Researcher: The surface in question belongs to a DUF427 domain-containing protein from a Rhodospirillaceae bacterium, where a nanobody covers a short helix, several strands and the adjoining loops.

The target sequence is: MSNKSPGFERKPDYPLSISKADGRVQVMYRGEKLAESTRALRMTESTYDPVFYIPKGDVRLELLEATDHSTHCPFKGDASYWSIASGGATAVNAVWAYETPYDEVAEITGALAFYASKVDAIEFDAN

The starting nanobody, numbered sequentially along its chain, is: QVQLQESGGGLVQPGGSLRLSCAASGDIFIFNTMGWYRQSPGKQRELVATITSNGRTNHVYSVKGRFTISRENAKNAWYLQMNSLKPEDTGVYYCHAQIHPAAESWGQGTQVTVSS

Predicted starting complex, target first:
């Protein structure tokens, strides 16, 4: 079944690329390692800083609480959100994923991304 | 950077109406979320309403049924229709856009005063 992006239909040259990060990504929050992955994808989009998309299997999901917050990107689809509840603190809606992304970015299906401003560190060690 | 400019604020009696407008310098079709926030005296800025790029709206409970957010992609603008205004709605109203998870923009604010 086709799930074509209305964004790319309107703007076919919109700058967005996805590649393997080719290294190790770690996400740190209040003394906890929330994620560690050598399978992350790196997305570059327009003029924005790159975003790592980390497979759920490499994320400590027990430290995340799903919320009813949602957003929509015309290039990527509907985003679902989680808060981080760890170390006696809560980072509200600090994590997102596209569970049913548009076809053009299907590679990021279900992978989690973190707001850099709501975690202590997102570290990348290149191979 | 995308620039946002509010208009439509002012002084109005309780029960009255105002329509706020936010004009954007970019193509709002590609924005993730557009919204309105307000800041009452002595309080922190709080969400009022949002609209997503595909038209889904959310309004906080205190304004539900009285305020309506909408957008016009052709004019790169979104609006807040405020009906049945109460003194509690007094504050500075800011438009906001979350263009991308790593990029947001705020307007400079417009004063809304609901007073006899």
């Amino acid at each position: 079944m086709s799930n074509k992006s209305p964004g790319f239909e309107r703007k076919p040259d919109y700058p967005l690329s996805i590649s393997k990060a080719d290294g190790r990504v770690q996400v740190m929050y209040r003394g906890e390692k929330l994620a560690e992955s050598t399978r992350a994808l790196r997305m570059t989009e327009s003029t924005y800083d790159p975003v790592f998309y980390i497979p759920k299997g490499d994320v400590r999901l027990e430290l995340l609480e799903a919320t009813d917050h949602s957003t929509h990107c015309p290039f990527k689809g509907d985003a679902s959100y989680w808060s981080i509840a760890s170390g006696g603190a809560t980072a509200v809606n600090a994590v997102w994923a596209y569970e049913t992304p548009y076809d053009e970015v299907a590679e990021i299906t279900g992978a989690l991304a973190f707001y850099a401003s709501k975690v202590d560190a997102i570290e990348f060690d290149a191979n | 950077q995308v620039q946002l400019q509010e208009s439509g604020g002012g002084l109005v009696q309780p029960g009255g109406s105002l329509r706020l407008s936010c004009a954007a310098s970019g193509d709002i079709f590609i924005f993730n979320t557009m919204g309105w926030y307000r800041q009452s005296p002595g309080k922190q800025r709080e969400l009022v309403a949002t609209i997503t790029s595909n038209g889904r709206t959310n309004h906080v409970y205190s304004v539900k049924g009285r305020f309506t957010i909408s957008r016009e992609n052709a004019k790169n603008a979104w609006y807040l229709q405020m009906n049945s205004l109460k003194p509690e709605d007094t504050g500075v109203y800011y438009c906001h856009a979350q263009i991308h998870p790593a990029a947001e923009s705020w307007g400079q604010g417009t004063q809304v005063t609901v007073s006899s």

Modeller: All structures and binding effects here are computed, and no binder has been made or tested. CDR1 reaches the target's R10 and K11 and, with CDR2, covers the stretch around H72. CDR3 lies against Y48, W96 and Y115. Each variant is compared with the reference, the best design so far.

Researcher: Predicted gain, loss or no change from P101T?

Modeller: Essentially no change. In CDR3, proline rests against the target's W96 and Y115, while threonine keeps only Y115, and the binder's H100 stops packing against the target's E45. Those contacts seem dispensable here. The reference stays.

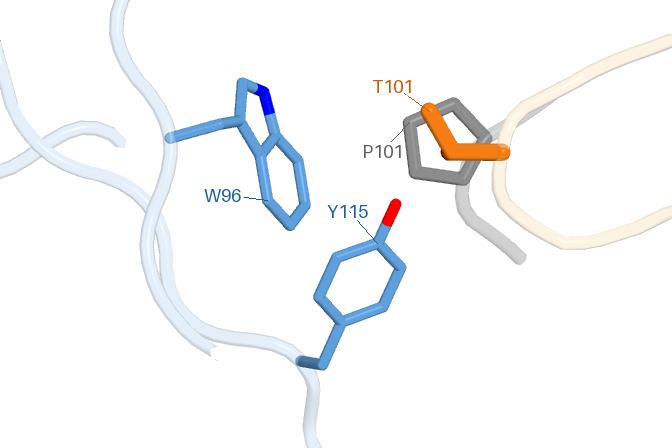
P101T beside target W96 and Y115, with the old side chain gray, the new one orange and target residues blue. Dashes in these pictures mark polar contacts in a single prediction; the text follows the consensus of the predictions, so the two can differ.

Researcher: Does N54K strengthen the binder's predicted hold on the target?

Modeller: No, modelled binding gets weaker. This CDR2 asparagine hydrogen-bonds to the target's H72. Lysine still touches H72 but loses that bond, and it pairs with the target's D78 in place of the binder's R56. The salt bridge merely changes hands, so the missing hydrogen bond may be the cost.

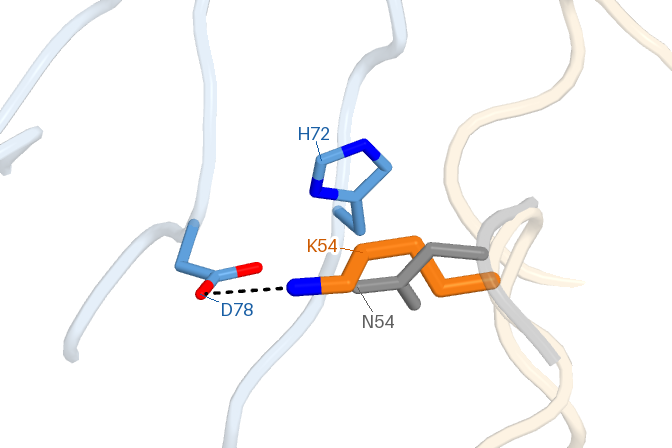
N54K with target H72 and D78.

Researcher: Before I put F31L on the order sheet, is it expected to hurt binding?

Modeller: Yes, predicted binding suffers. Either side chain at this CDR1 position only grazes the target's H72 and P74, and other binder residues even gain contacts, so the interface doesn't explain the loss. Phenylalanine may support the loop's shape.

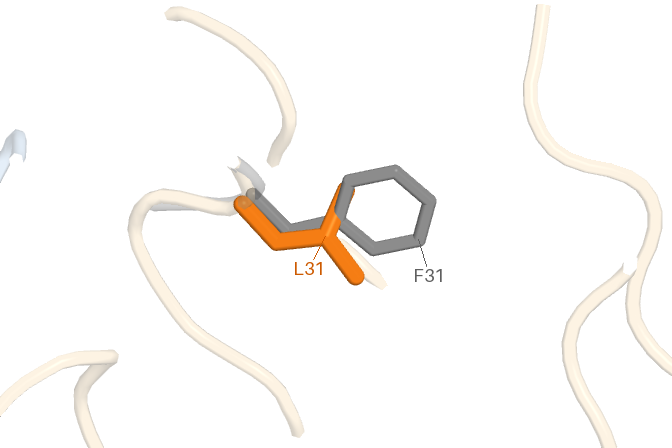
F31L, with no target residue near enough to be drawn.

Researcher: Suppose someone swapped in N32F. Would that be a predicted upgrade?

Modeller: No, a downgrade. Both residues sit in CDR1 against the target's C73. Phenylalanine gives up asparagine's polar group without finding a new partner, which may be the trouble.

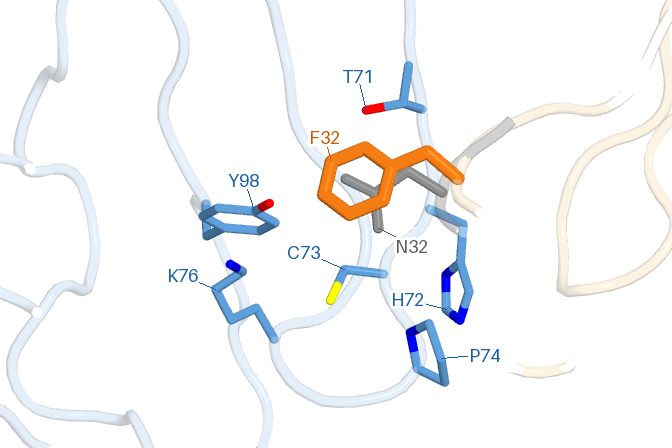
N32F amid target residues including H72, C73 and Y98.

Researcher: If we make N32Q+H100W, do we lose predicted affinity?

Modeller: Yes, computed affinity falls. Glutamine only brushes the target's C73 and its surroundings. In CDR3, tryptophan keeps the target's Y48 and reaches V51, but loses histidine's hydrogen bond to E45. Either substitution could be responsible.

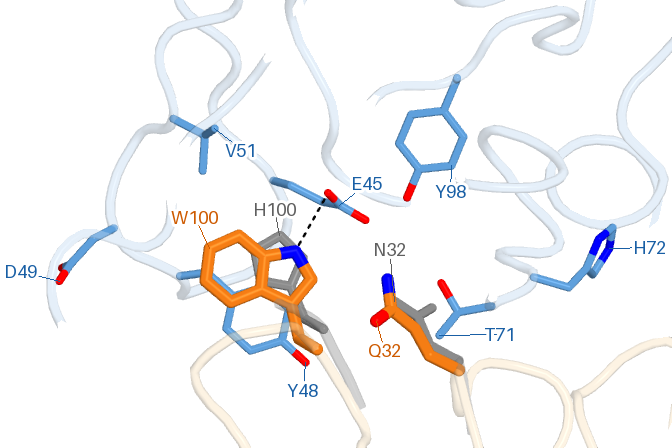
N32Q+H100W with target residues including E45, Y48, V51 and H72.

Researcher: Does R56Y strengthen or weaken the modelled complex?

Modeller: It weakens it severely. This CDR2 arginine hydrogen-bonds to the target's S70 and forms a salt bridge with D78. With tyrosine, the binder can't be placed reliably, so I can only infer that a rigid, uncharged ring fits poorly beside that acidic residue.

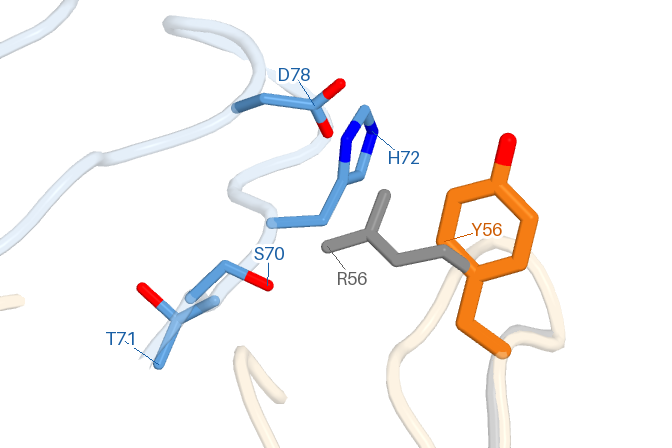
R56Y laid onto the reference's pose, with target S70, T71, H72 and D78.

Researcher: Gain, loss or no change in predicted binding from D27A?

Modeller: A large loss. This CDR1 aspartate forms salt bridges with the target's R10 and K11, which alanine cannot do, and the prediction no longer settles on a trustworthy pose. The charge pairing probably anchors this end of the interface.

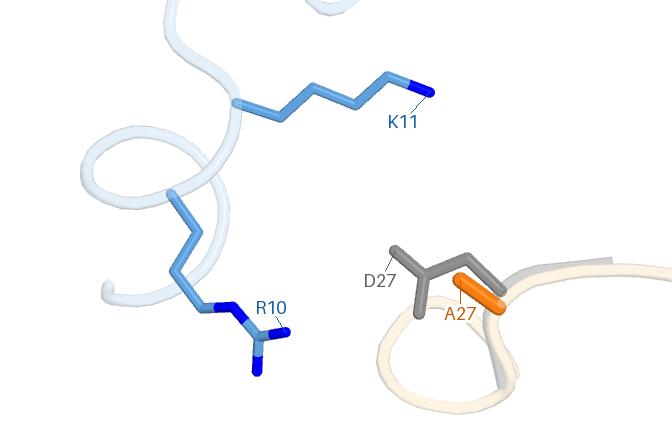
D27A with target R10 and K11.

Researcher: Does P101E strengthen the computed hold on the target?

Modeller: Yes, it strengthens predicted binding. Glutamate keeps proline's contacts with the target's W96 and Y115, and adds a salt bridge to K76, a hydrogen bond to Y98 and a backbone hydrogen bond with Y115. These apparently outweigh the like charge of nearby E45 and the loss of the binder's R56 bond to target S70. This becomes the reference.

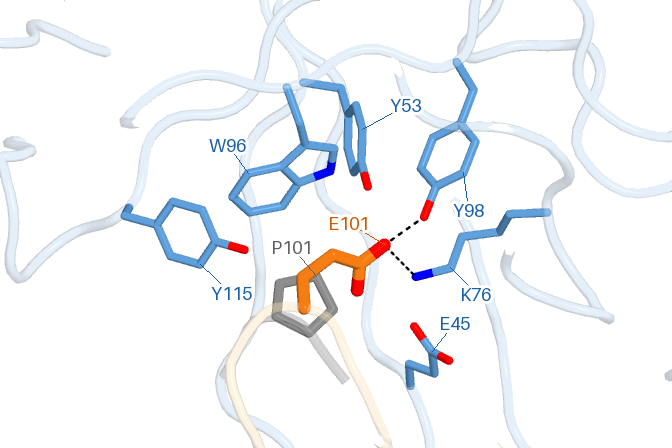
P101E with target E45, K76, W96, Y98 and Y115.

Researcher: Before I order R56K, is it predicted to hurt binding?

Modeller: No, it's essentially neutral in the model. Lysine loses the salt bridge to the target's D78 and finds no lasting partner. That bridge therefore looks optional in this reference, and tyrosine's problem may have been its shape or lack of charge. We keep arginine.

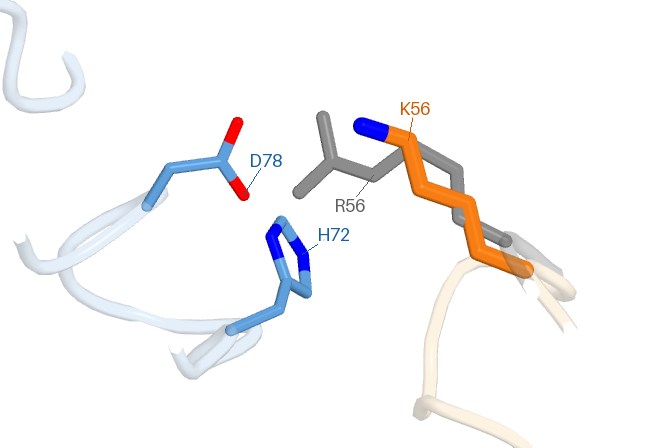
R56K with target H72 and D78.

Researcher: Would swapping in E101W be an upgrade for predicted binding?

Modeller: No, a steep downgrade. Tryptophan lies against the target's V51, W96 and Y115, but forfeits the K76 salt bridge and the hydrogen bonds. Since proline and threonine also manage without that bridge, bulk may add to the penalty.

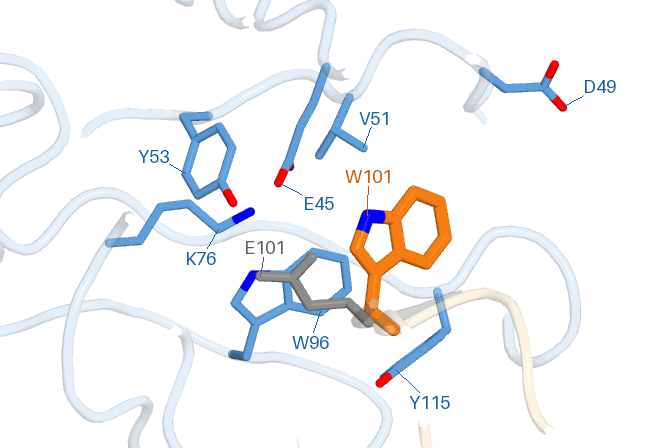
E101W with target residues including V51, K76, W96 and Y115.

Researcher: Do we lose computed affinity with N32H+A102L?

Modeller: No, the predicted gain is large. Histidine keeps the contacts asparagine now has with the target's H72 and C73, and the binder's S53 gains a hydrogen bond to H72. In CDR3, alanine hardly reaches the target's Y115, whereas leucine nestles against D49, V51 and Y115. Filling that space plausibly helps, though neither substitution appears alone. Both enter the reference.

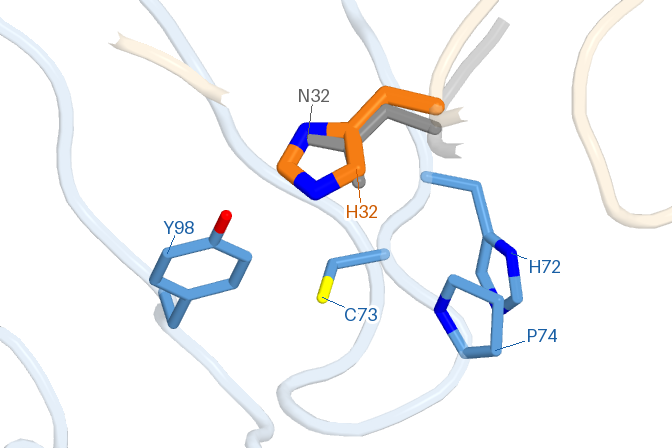
N32H with target H72, C73, P74 and Y98.

Researcher: Is F29L predicted to strengthen or weaken the complex?

Modeller: To weaken it. This CDR1 ring spans the target's P6, G7, R10 and P74, while leucine reaches only R10. The binder's D27 also loses its bridge to R10, and S53 its hydrogen bonds to H72. The broad ring seems to seat the surrounding loops.

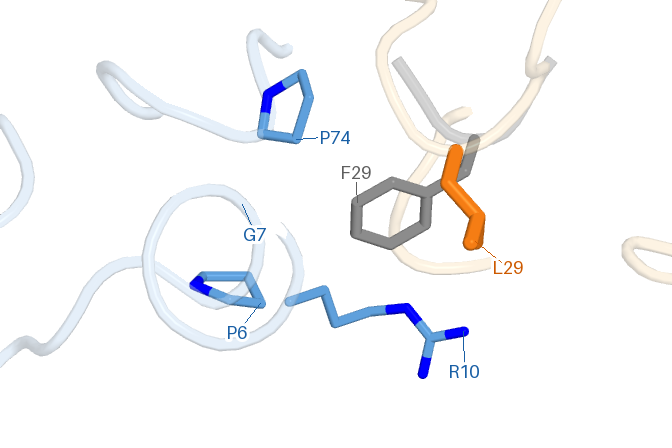
F29L with target P6, G7, R10 and P74.

Researcher: For E101M, is the prediction gain, loss or no change?

Modeller: Loss. Methionine touches the target's Y81, W96 and Y115, but gives up the K76 salt bridge and the hydrogen bonds, and the binder's L102 slips off Y115. With a flexible side chain of similar length falling short, glutamate's advantage probably lies in its carboxylate.

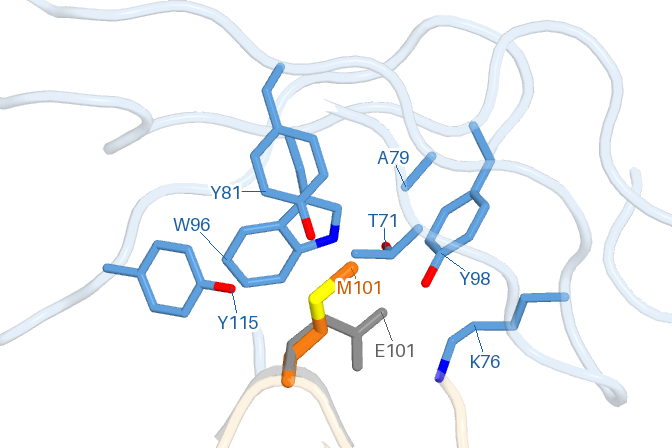
E101M with target residues including K76, Y81, W96 and Y115.

Researcher: Does D27A+N54S strengthen the modelled hold?

Modeller: No, predicted binding gets far weaker. Serine touches the target's H72, as asparagine does in this reference. Alanine loses the bridges to R10 and K11, and the binder's F29 comes away from target G7, R10 and P74. D27A is the likely cause, given its effect alone, but serine's share is unknown.

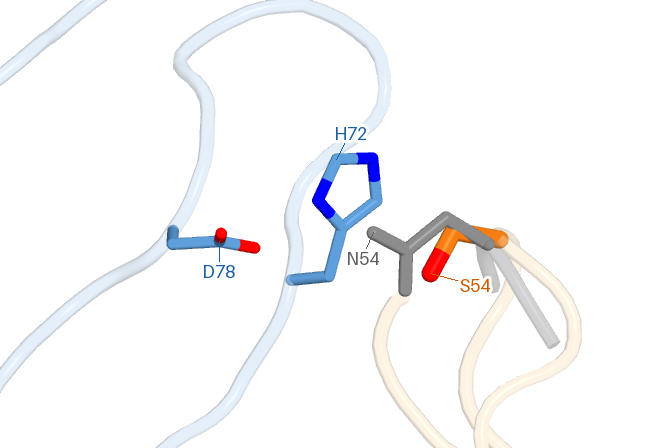
N54S with target H72 and D78.

Researcher: Before T33L goes on the order sheet, is it expected to hurt binding?

Modeller: No, it's predicted to help. Threonine in CDR1 scarcely meets the target's T71, while the longer leucine settles against it. The binder's T52 also meets T71, and its H32 gains a backbone-to-backbone hydrogen bond with target H72, suggesting a closer fit along that strand. This becomes the reference.

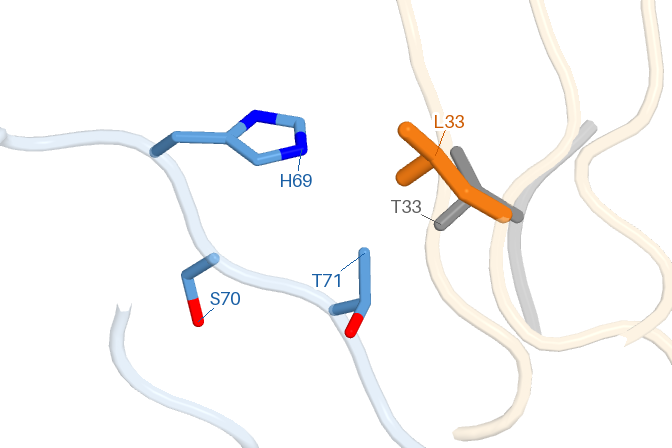
T33L with target H69, S70 and T71.

Researcher: Which design comes out best overall?

Modeller: The one carrying N32H+T33L+P101E+A102L. It has a confidently modelled interface and is predicted to bind far better than the start.

Its sequence is: QVQLQESGGGLVQPGGSLRLSCAASGDIFIFHLMGWYRQSPGKQRELVATITSNGRTNHVYSVKGRFTISRENAKNAWYLQMNSLKPEDTGVYYCHAQIHELAESWGQGTQVTVSS

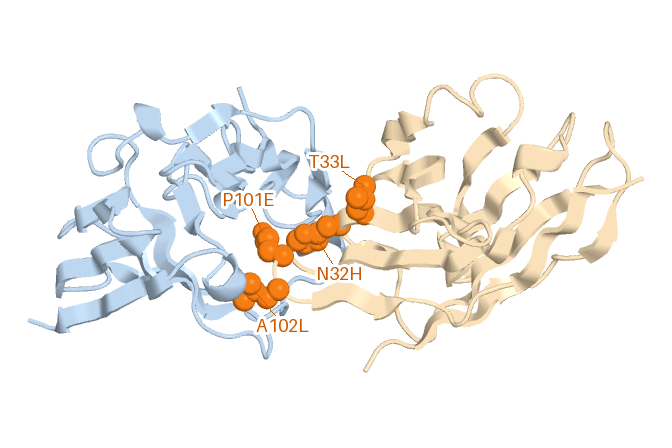
The whole final complex, with the target pale blue, the binder pale orange and side chains that differ from the start as orange spheres.

Researcher: What does this target want from a binder?

Modeller: The predictions favor acidic side chains facing its basic residues: the binder's D27 against R10 and K11, and E101 against K76, within hydrogen-bonding reach of Y98. They favor an aromatic ring at binder position 29, lying across the target's helix and P74, and keeping F31 despite its scant contact.

Along the target's T71 to C73, they favor leucine at binder position 33, with polar residues H32, S53 and N54 around target H72. In CDR3, the favored design has L102 against the target's V51 and Y115, and H100 bonded to E45, though the evidence for these and for H32 comes from paired substitutions. Binder position 56 tolerates arginine or lysine.

On the binder, the predictions argue against removing the charge at 27, shrinking the rings at 29 or 31, and introducing lysine at 54, phenylalanine at 32, tyrosine at 56, or tryptophan or methionine at 101. Extra hydrophobic bulk appears useful where it fills a gap, and costly where it replaces a well-placed charge.